Antibody variants against a polymerase beta nucleotidyltransferase domain-containing protein

A phenylalanine on one of the target's helices stands out at this site, surrounded by side chains from both antibody chains. The target is a polymerase beta nucleotidyltransferase domain-containing protein, and the binder is an antibody Fv. All structures and outcomes described here are model predictions, plausible but untested by experiment.

Target sequence: MELEKLPKSIQDELNIAKEIILTAGAKEIYIFGSIARGDYSDNSDIDLAIIGLEKSKFFHVYGELLEKLRHDIDVIGLDYDNEFSTELKKSGTLIRVA

Starting design: VH: QVQLQQSDAELVKPGASVKISCKASGYTIKRKYLHWVKQKPEQGLEWIGYINSSYGLTKYNEKFKGKATLTADKSSSTAYMQLNSLTSEDSAVYFCKMIFSKYWGQGTTLTVSS VL: DIVMTQSQKFMSTSLGNRVSVTCKASQNVYNSVAWFQQKPGQSPKTLIYSTSYRQSGVPDRFTGSGSGTDFTLTINNVQSEDLAEYFCQQLYSDDFTFGGGTKLEIK

The predicted pose of the binder on its target:
């Protein structure tokens, strides 16, 4: 998927999210879920997976995202070692955005 | 209005298990991380763990591993905490809380007595 | 575990005054501190998160400040409904520990 073909509203939200997450020290940011599948609207949830964010900063970053973004947000730590993250990596459905 | 509605108080015997529910309504469905907290009158507040309600991702306080099991049913917007092998030390009020919500659940009092 | 210490167990004040509730972390928690209010017989309510961000619906007379290890909840123009216990919590480490609480009395 070409990120520049996403609606402007989603692109603007992703740019805000990237700044918050990278400033906190994360290394990589991916989208998944409906946006990554191309099955989205202007009101779709934004599902993000991140690598390299210290676990101790996770809820601070999540809180900032909830305050700054208009869309419903879900965030997971892809390198936090859990069964879902392992299956998500294997699925090949992650799209890198930073 | 954000609301978290917990199940009713429980009176149980030592050795039993209990399952406490927390149902989200309103905008709390949008916040995916639900936390559980234990309160005893003179021992303050203890964090038990959280669950991401969308994906079932859990994290536990080491103290509660094996004691508590967190699950969620996305279709009913309900999270559950099961407490196993109950003793009198588990008698407390248990709260659910969505991250960054002003209000907590109303609390569920658990009394473990012989 | 990171220990969160609220050195004052009880505080007394008068209506209209300013009061400051302090919380000290045993190690650097950066800005990952939340504050809660619990009125007698009620469940807690979130006041402040990330040190200084007010939760929606919280009056602006409640302010949070601090960084690193030293954190303060300040209540300006204290009202009768502010009679409560106030707790801090760190969200930096995986144990997410709470302070022991500070009970505010109004003379």

Antibody residues are marked HC (heavy chain) or LC (light chain) and numbered sequentially along each chain; unmarked residues belong to the target. The phenylalanine is F59, and at the start it meets HC Y33, HC Y50, HC I99, HC F100 and LC F96. Nearby, CDR-H1 and CDR-H2 face the acidic D47, D72 and D74 and the hydrophobic F32, I76 and F84. Each variant is built on, and compared with, the best design so far.

Variant 1. LC L91Y is computed to be neutral. The CDR-L3 leucine only grazes S56, whereas tyrosine rests against F59. The pose shifts, however: HC R31 leaves L66 for D47 and D74, and HC K30 stops packing against D72. Gains and losses may cancel, and the starting design stays.

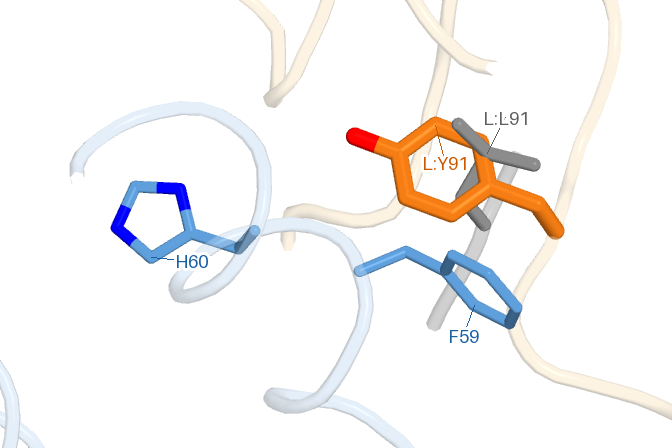
LC L91Y beside F59 and H60, with the old side chain in gray, the new one in orange and target residues in blue. These views use one predicted model apiece and draw its polar contacts as dashes; only those that persist from model to model count as bonds in the text.

Variant 2. Together, HC K32R, HC Y33N, HC Y50A and LC Y49F are computed to be strongly unfavorable. The model cannot place this antibody reliably, so its contacts are unknown. Previously HC Y33 lay against F58, F59 and Y62, and HC Y50 against F59. Removing both rings is a plausible cause, though no swap is isolated.

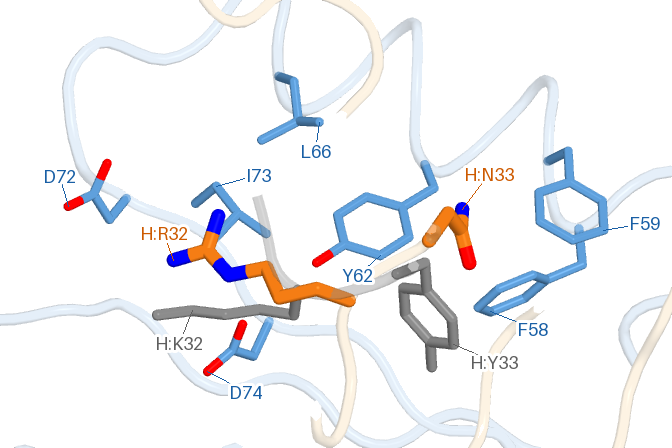
HC Y33N and HC K32R with F58, F59, Y62 and D74.

Variant 3. LC N31E makes no appreciable computed difference. Neither asparagine nor glutamate at this CDR-L1 position keeps steady contact with the target, so the added charge apparently has nothing to act on. The starting design remains the best so far.

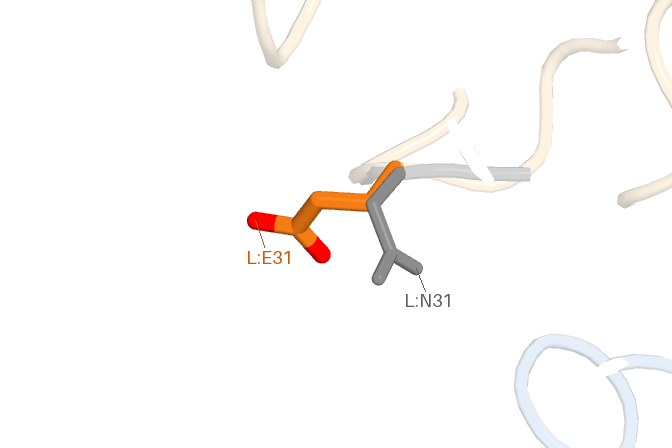
LC N31E, with the old binder laid onto the new pose and no target residue near enough to draw.

Variant 4. The swap LC Y53K is computed to be favorable. In CDR-L2, a tyrosine that just brushes E64 becomes a lysine forming a salt bridge with E67. A positive charge seems to suit this acidic part of the helix, enough to outweigh a lost hydrogen bond from LC S50 to H60. The swap is carried forward.

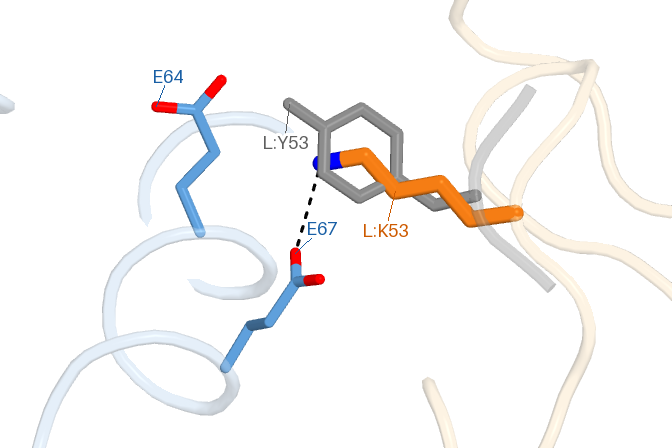
LC Y53K near E64 and E67.

Variant 5. For HC K30V, the computed effect is unfavorable. The CDR-H1 lysine lies against D72, while the short, uncharged valine finds no lasting partner. The pose moves, HC R31 trades L66 for salt bridges with D47 and D74, and HC K32 loses its links to D45 and Y62. A long, basic side chain may help hold this loop in place.

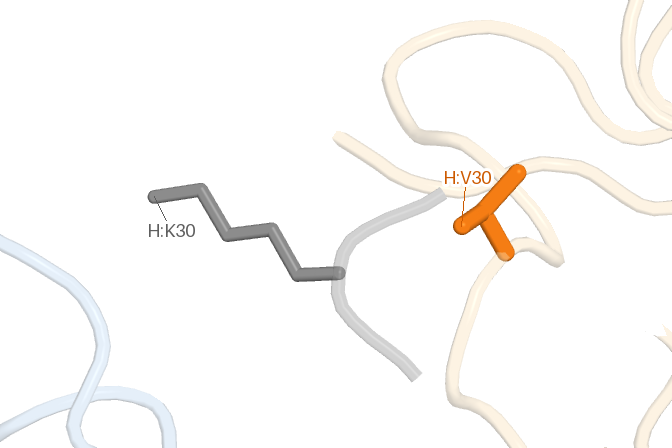
HC K30V, with the old binder laid onto the new pose and no target residue within drawing range.

Variant 6. Pairing HC K30Q with HC Y55R is computed to be unfavorable. Glutamine loses the contact with D72. In CDR-H2, arginine keeps the tyrosine's contacts with F32 and F84 and forms salt bridges with D47 and D74, while HC R31 leaves L66. The new charge pairs evidently do not cover the losses, but either swap could be responsible.

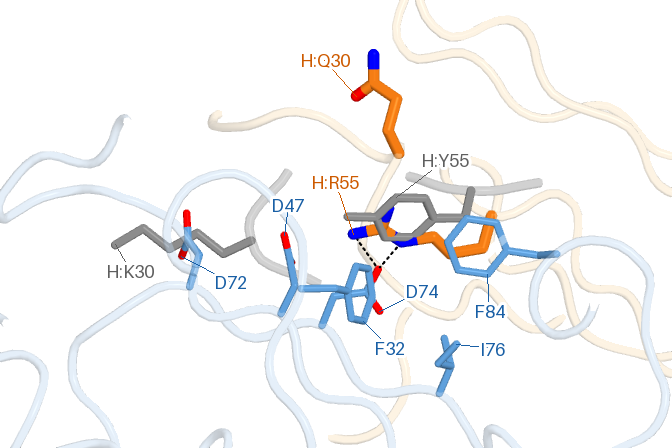
HC Y55R and HC K30Q with F32, D47, D72, D74 and F84.

Variant 7. HC L57S with LC D94L also comes out as unfavorable in the computation. The CDR-H2 leucine covers I76 and F84, whereas serine merely skims N82, and the hydrogen bond from HC S54 to D74 disappears. LC position 94 hardly reaches K55 either way, so lost hydrophobic cover is the likelier cause.

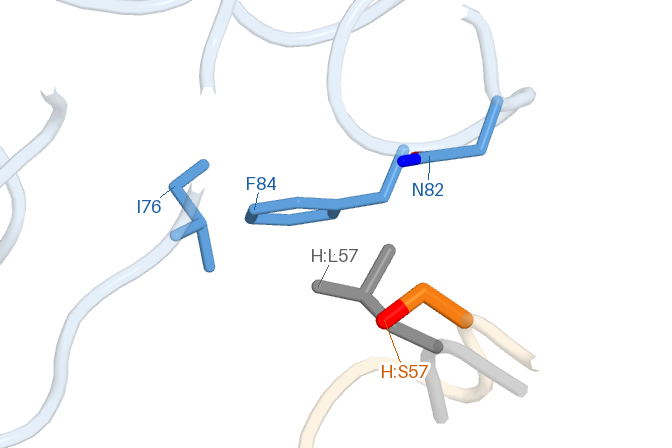
HC L57S beside I76, N82 and F84.

Variant 8. The combination of HC N52W, HC S54Y, HC Y55M and LC K53Y is computed to be unfavorable. All three new CDR-H2 residues lean on F84, but the hydrogen bonds to D74 and D47 are gone and the pose shifts. LC Y53 offers E67 a hydrogen bond in place of a salt bridge. Extra hydrophobic bulk appears not to replace these polar contacts.

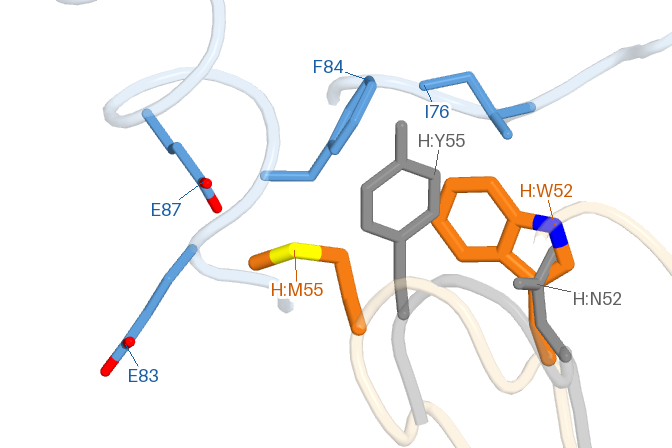
HC Y55M and HC N52W near I76 and F84, with the old binder laid onto the new pose.

Variant 9. HC L57I is computed to be favorable. Isoleucine keeps the leucine's contacts with I76 and F84 and also reaches N82. The two side chains have the same size and character, so the gain probably comes from a better-fitting branch. This becomes the best design so far.

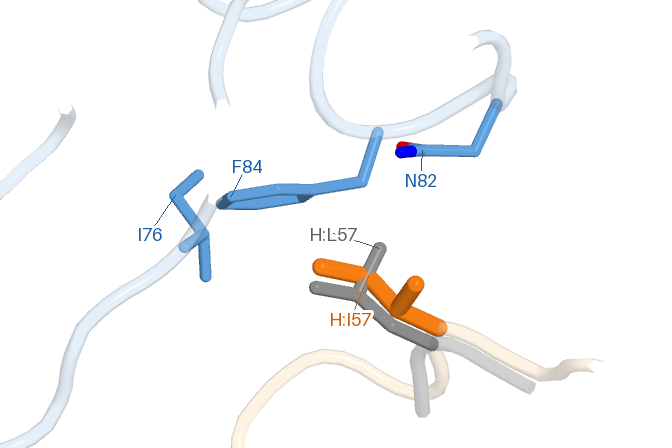
HC L57I with I76, N82 and F84.

Variant 10. On its own, HC K32L is computed to be strongly unfavorable. Leucine preserves the packing against D74 and the backbone hydrogen bond with Y62, but cannot make the lysine's salt bridge with D45. HC S54 also loses its bond to D74. Between these aspartates, the positive charge appears to matter greatly.

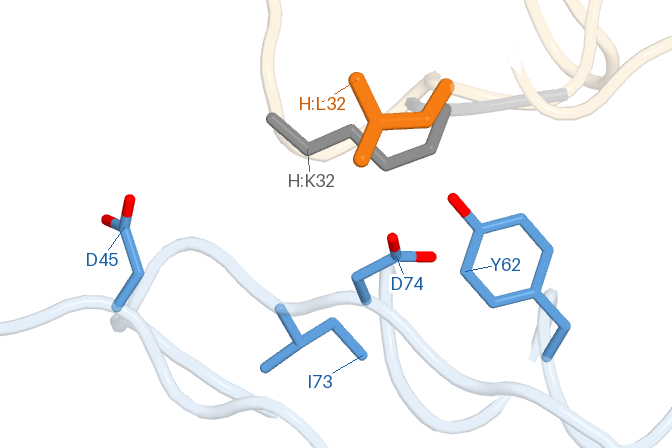
HC K32L among D45, Y62, I73 and D74.

Variant 11. Combining HC Y55D, LC N31H, LC K53G and LC F96Y has a large unfavorable computed effect. Aspartate gives up the ring's contact with F32 and puts a negative charge beside D74, while glycine removes the salt bridge with E67. LC H31 has no steady partner, and LC Y96 still meets F59. Repulsion and the lost charge pair are the likely causes, in unknown proportion.

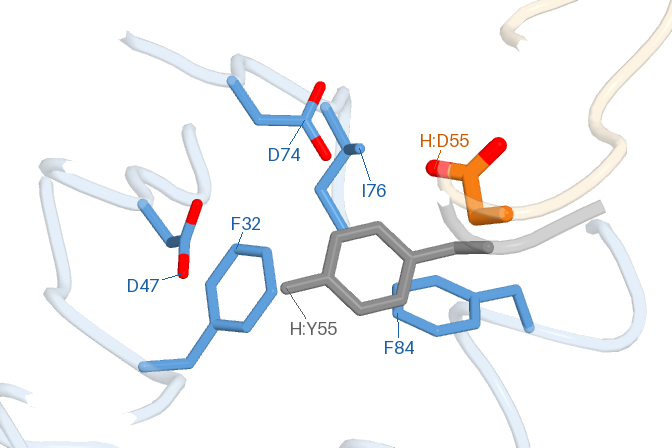
HC Y55D with F32, D47, D74, I76 and F84.

Variant 12. HC Y55F and LC D94E are together computed to be favorable. Phenylalanine gives up the hydrogen bond to D47 but keeps F32, D74 and F84 and adds I76, suggesting that the ring matters more than the hydroxyl. In CDR-L3, the longer glutamate settles against K55, which aspartate scarcely reaches. Either may supply the gain, and both are kept.

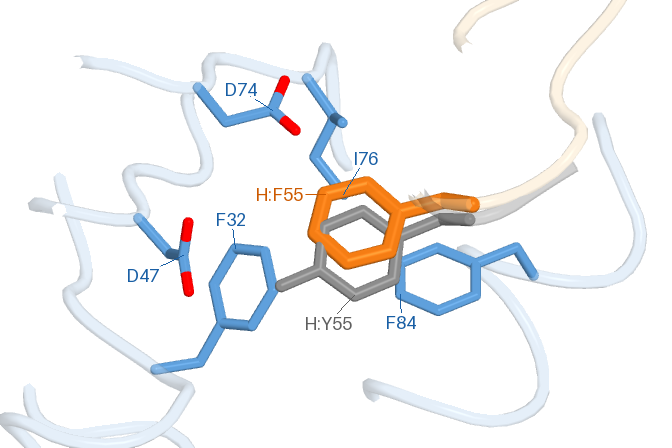
HC Y55F among F32, D47, D74, I76 and F84.

Variant 13. The computed effect of HC K30Y is unfavorable. Tyrosine makes only glancing contact with D72, and in CDR-H3, HC F100 loses Y62 and L66. As with valine, an uncharged residue seems a poor substitute for lysine beside this aspartate.

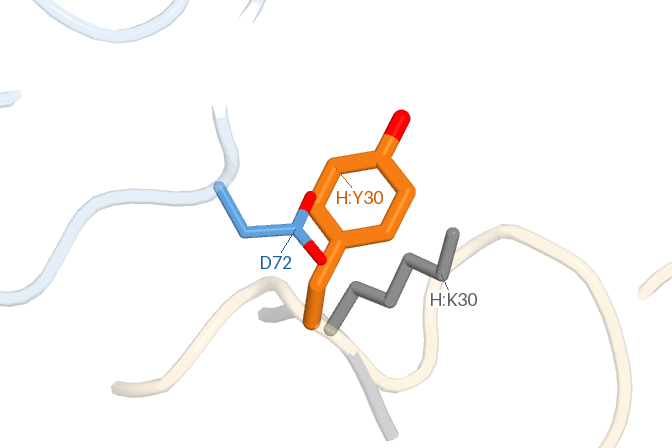
HC K30Y next to D72.

Variant 14. HC Y33W plus HC F100L is computed to be very unfavorable. Tryptophan still covers F58, F59 and Y62, but hydrogen-bonds to D74 instead of the V75 backbone, and HC S54 loses D74. Leucine retains only G63 from the phenylalanine's footprint of F59, Y62, G63 and L66. Thinner packing on the helix may explain much of the drop, though the swaps are not separated.

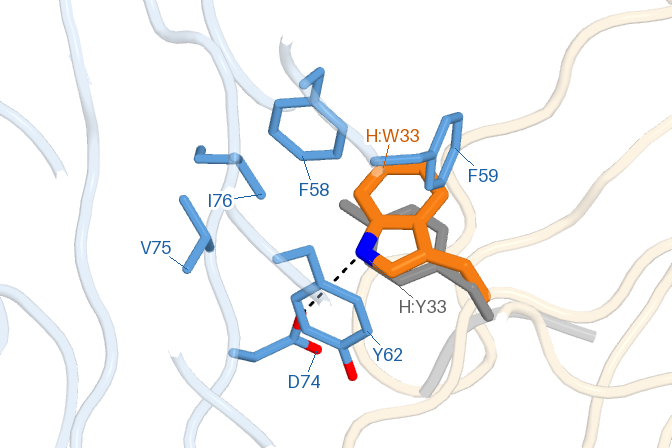
HC Y33W with F58, F59, Y62, D74 and V75.

Variant 15. As a set, HC N52Y, HC S54T, HC F55Y and LC N31E are computed to be strongly unfavorable. Both tyrosines hydrogen-bond to D74, but threonine loses the serine's bond, HC position 55 loses I76, and LC E31 has no steady partner. CDR-H1 rearranges too: HC R31 leaves L66 and takes D45 from HC K32, and HC K30 leaves D72. Larger residues around D74 may crowd the neighboring loop.

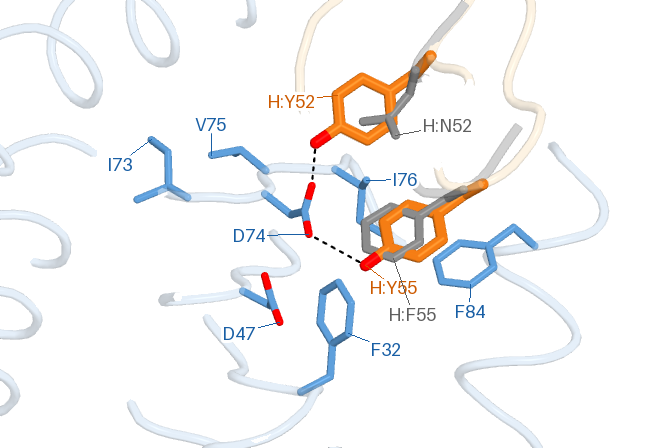
HC F55Y and HC N52Y near F32, D47, D74, I76 and F84.

Variant 16. With HC R31K and HC F100W, the computed change is sharply unfavorable. Lysine loses the arginine's contact with L66 and only brushes Y62. Tryptophan, like leucine before it, keeps just G63. Both a smaller and a larger residue lose the same contacts, hinting at a fit specific to phenylalanine, although neither is tested alone.

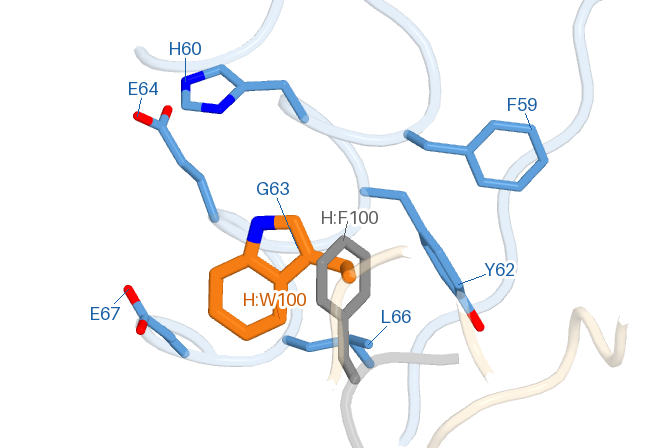
HC F100W beside F59, Y62, G63 and L66.

Variant 17. HC R31I, HC K32H, HC Y33F and HC Y50F are jointly computed to be strongly unfavorable. Both phenylalanines keep the aromatic packing, but HC F33 has no hydroxyl for the V75 backbone. Histidine loses D45 and D74, and neither HC I31 nor HC F100 holds L66. Given variant 10, removing HC K32 could account for much of this.

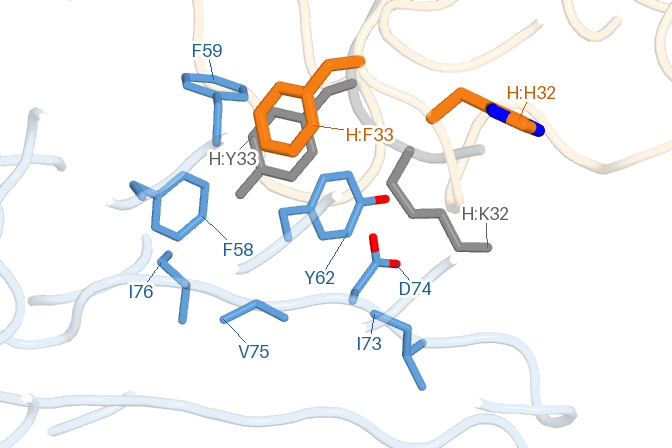
HC Y33F and HC K32H with F58, F59, Y62, D74 and V75.

Variant 18. The combination of HC I29S, HC K30R, HC R31Y and LC L91Y is computed to be favorable. Serine hydrogen-bonds to D72, where isoleucine had no steady contact. Arginine forms a salt bridge with D72 and hydrogen-bonds to the backbone of L66, L69, R70 and H71, at a helix end where free carbonyls typically welcome such donors. HC Y31 keeps L66, and LC Y91 adds contact with F59. The arginine is a tempting explanation, but is not isolated. All four swaps are kept.

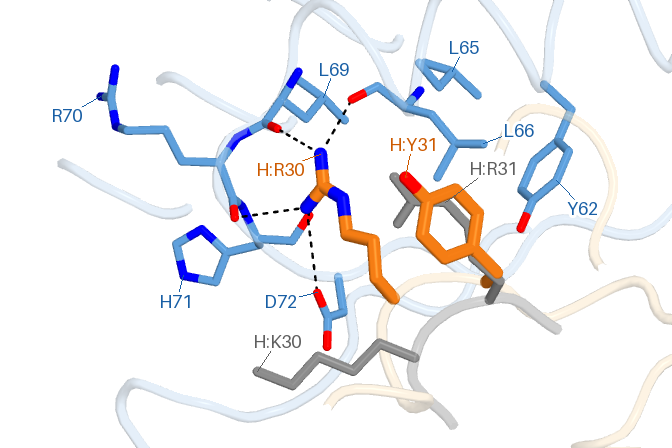
HC K30R and HC R31Y with L66, L69, R70, H71 and D72.

Variant 18 is the best design overall, computed to be far more favorable than the start, with a confidently predicted interface. It carries HC I29S, HC K30R, HC R31Y, HC Y55F, HC L57I, LC Y53K, LC L91Y and LC D94E.

Final design: VH: QVQLQQSDAELVKPGASVKISCKASGYTSRYKYLHWVKQKPEQGLEWIGYINSSFGITKYNEKFKGKATLTADKSSSTAYMQLNSLTSEDSAVYFCKMIFSKYWGQGTTLTVSS VL: DIVMTQSQKFMSTSLGNRVSVTCKASQNVYNSVAWFQQKPGQSPKTLIYSTSKRQSGVPDRFTGSGSGTDFTLTINNVQSEDLAEYFCQQYYSEDFTFGGGTKLEIK

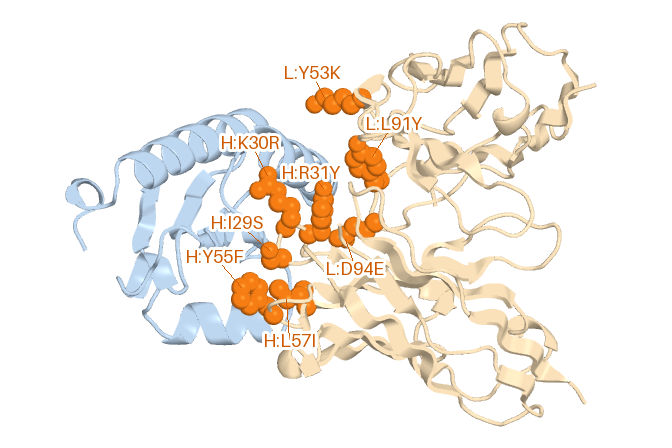
The final complex, with the target in pale blue, the binder in pale orange and side chains that differ from the start as orange spheres.

The predictions favor aromatic cover over the helix bearing F58, F59, Y62 and L66, centered on HC Y33 and HC F100. Every variant that alters either fares much worse, though always with other swaps present. Over F32, I76 and F84, they favor hydrophobic side chains, with phenylalanine at HC 55 and isoleucine at HC 57.

Along the acidic surface, they favor long, basic residues with a definite partner: HC K32 for D45, LC K53 for E67, and lysine or arginine at HC 30 for D72. Small polar residues at HC 52 and HC 54 appear to suit D74. The predictions argue against removing those positive charges, placing a carboxylate or more bulk beside D74, or shrinking HC 57. One like-charge pair, HC K59 near the target's K55, remains in the final design and is untested.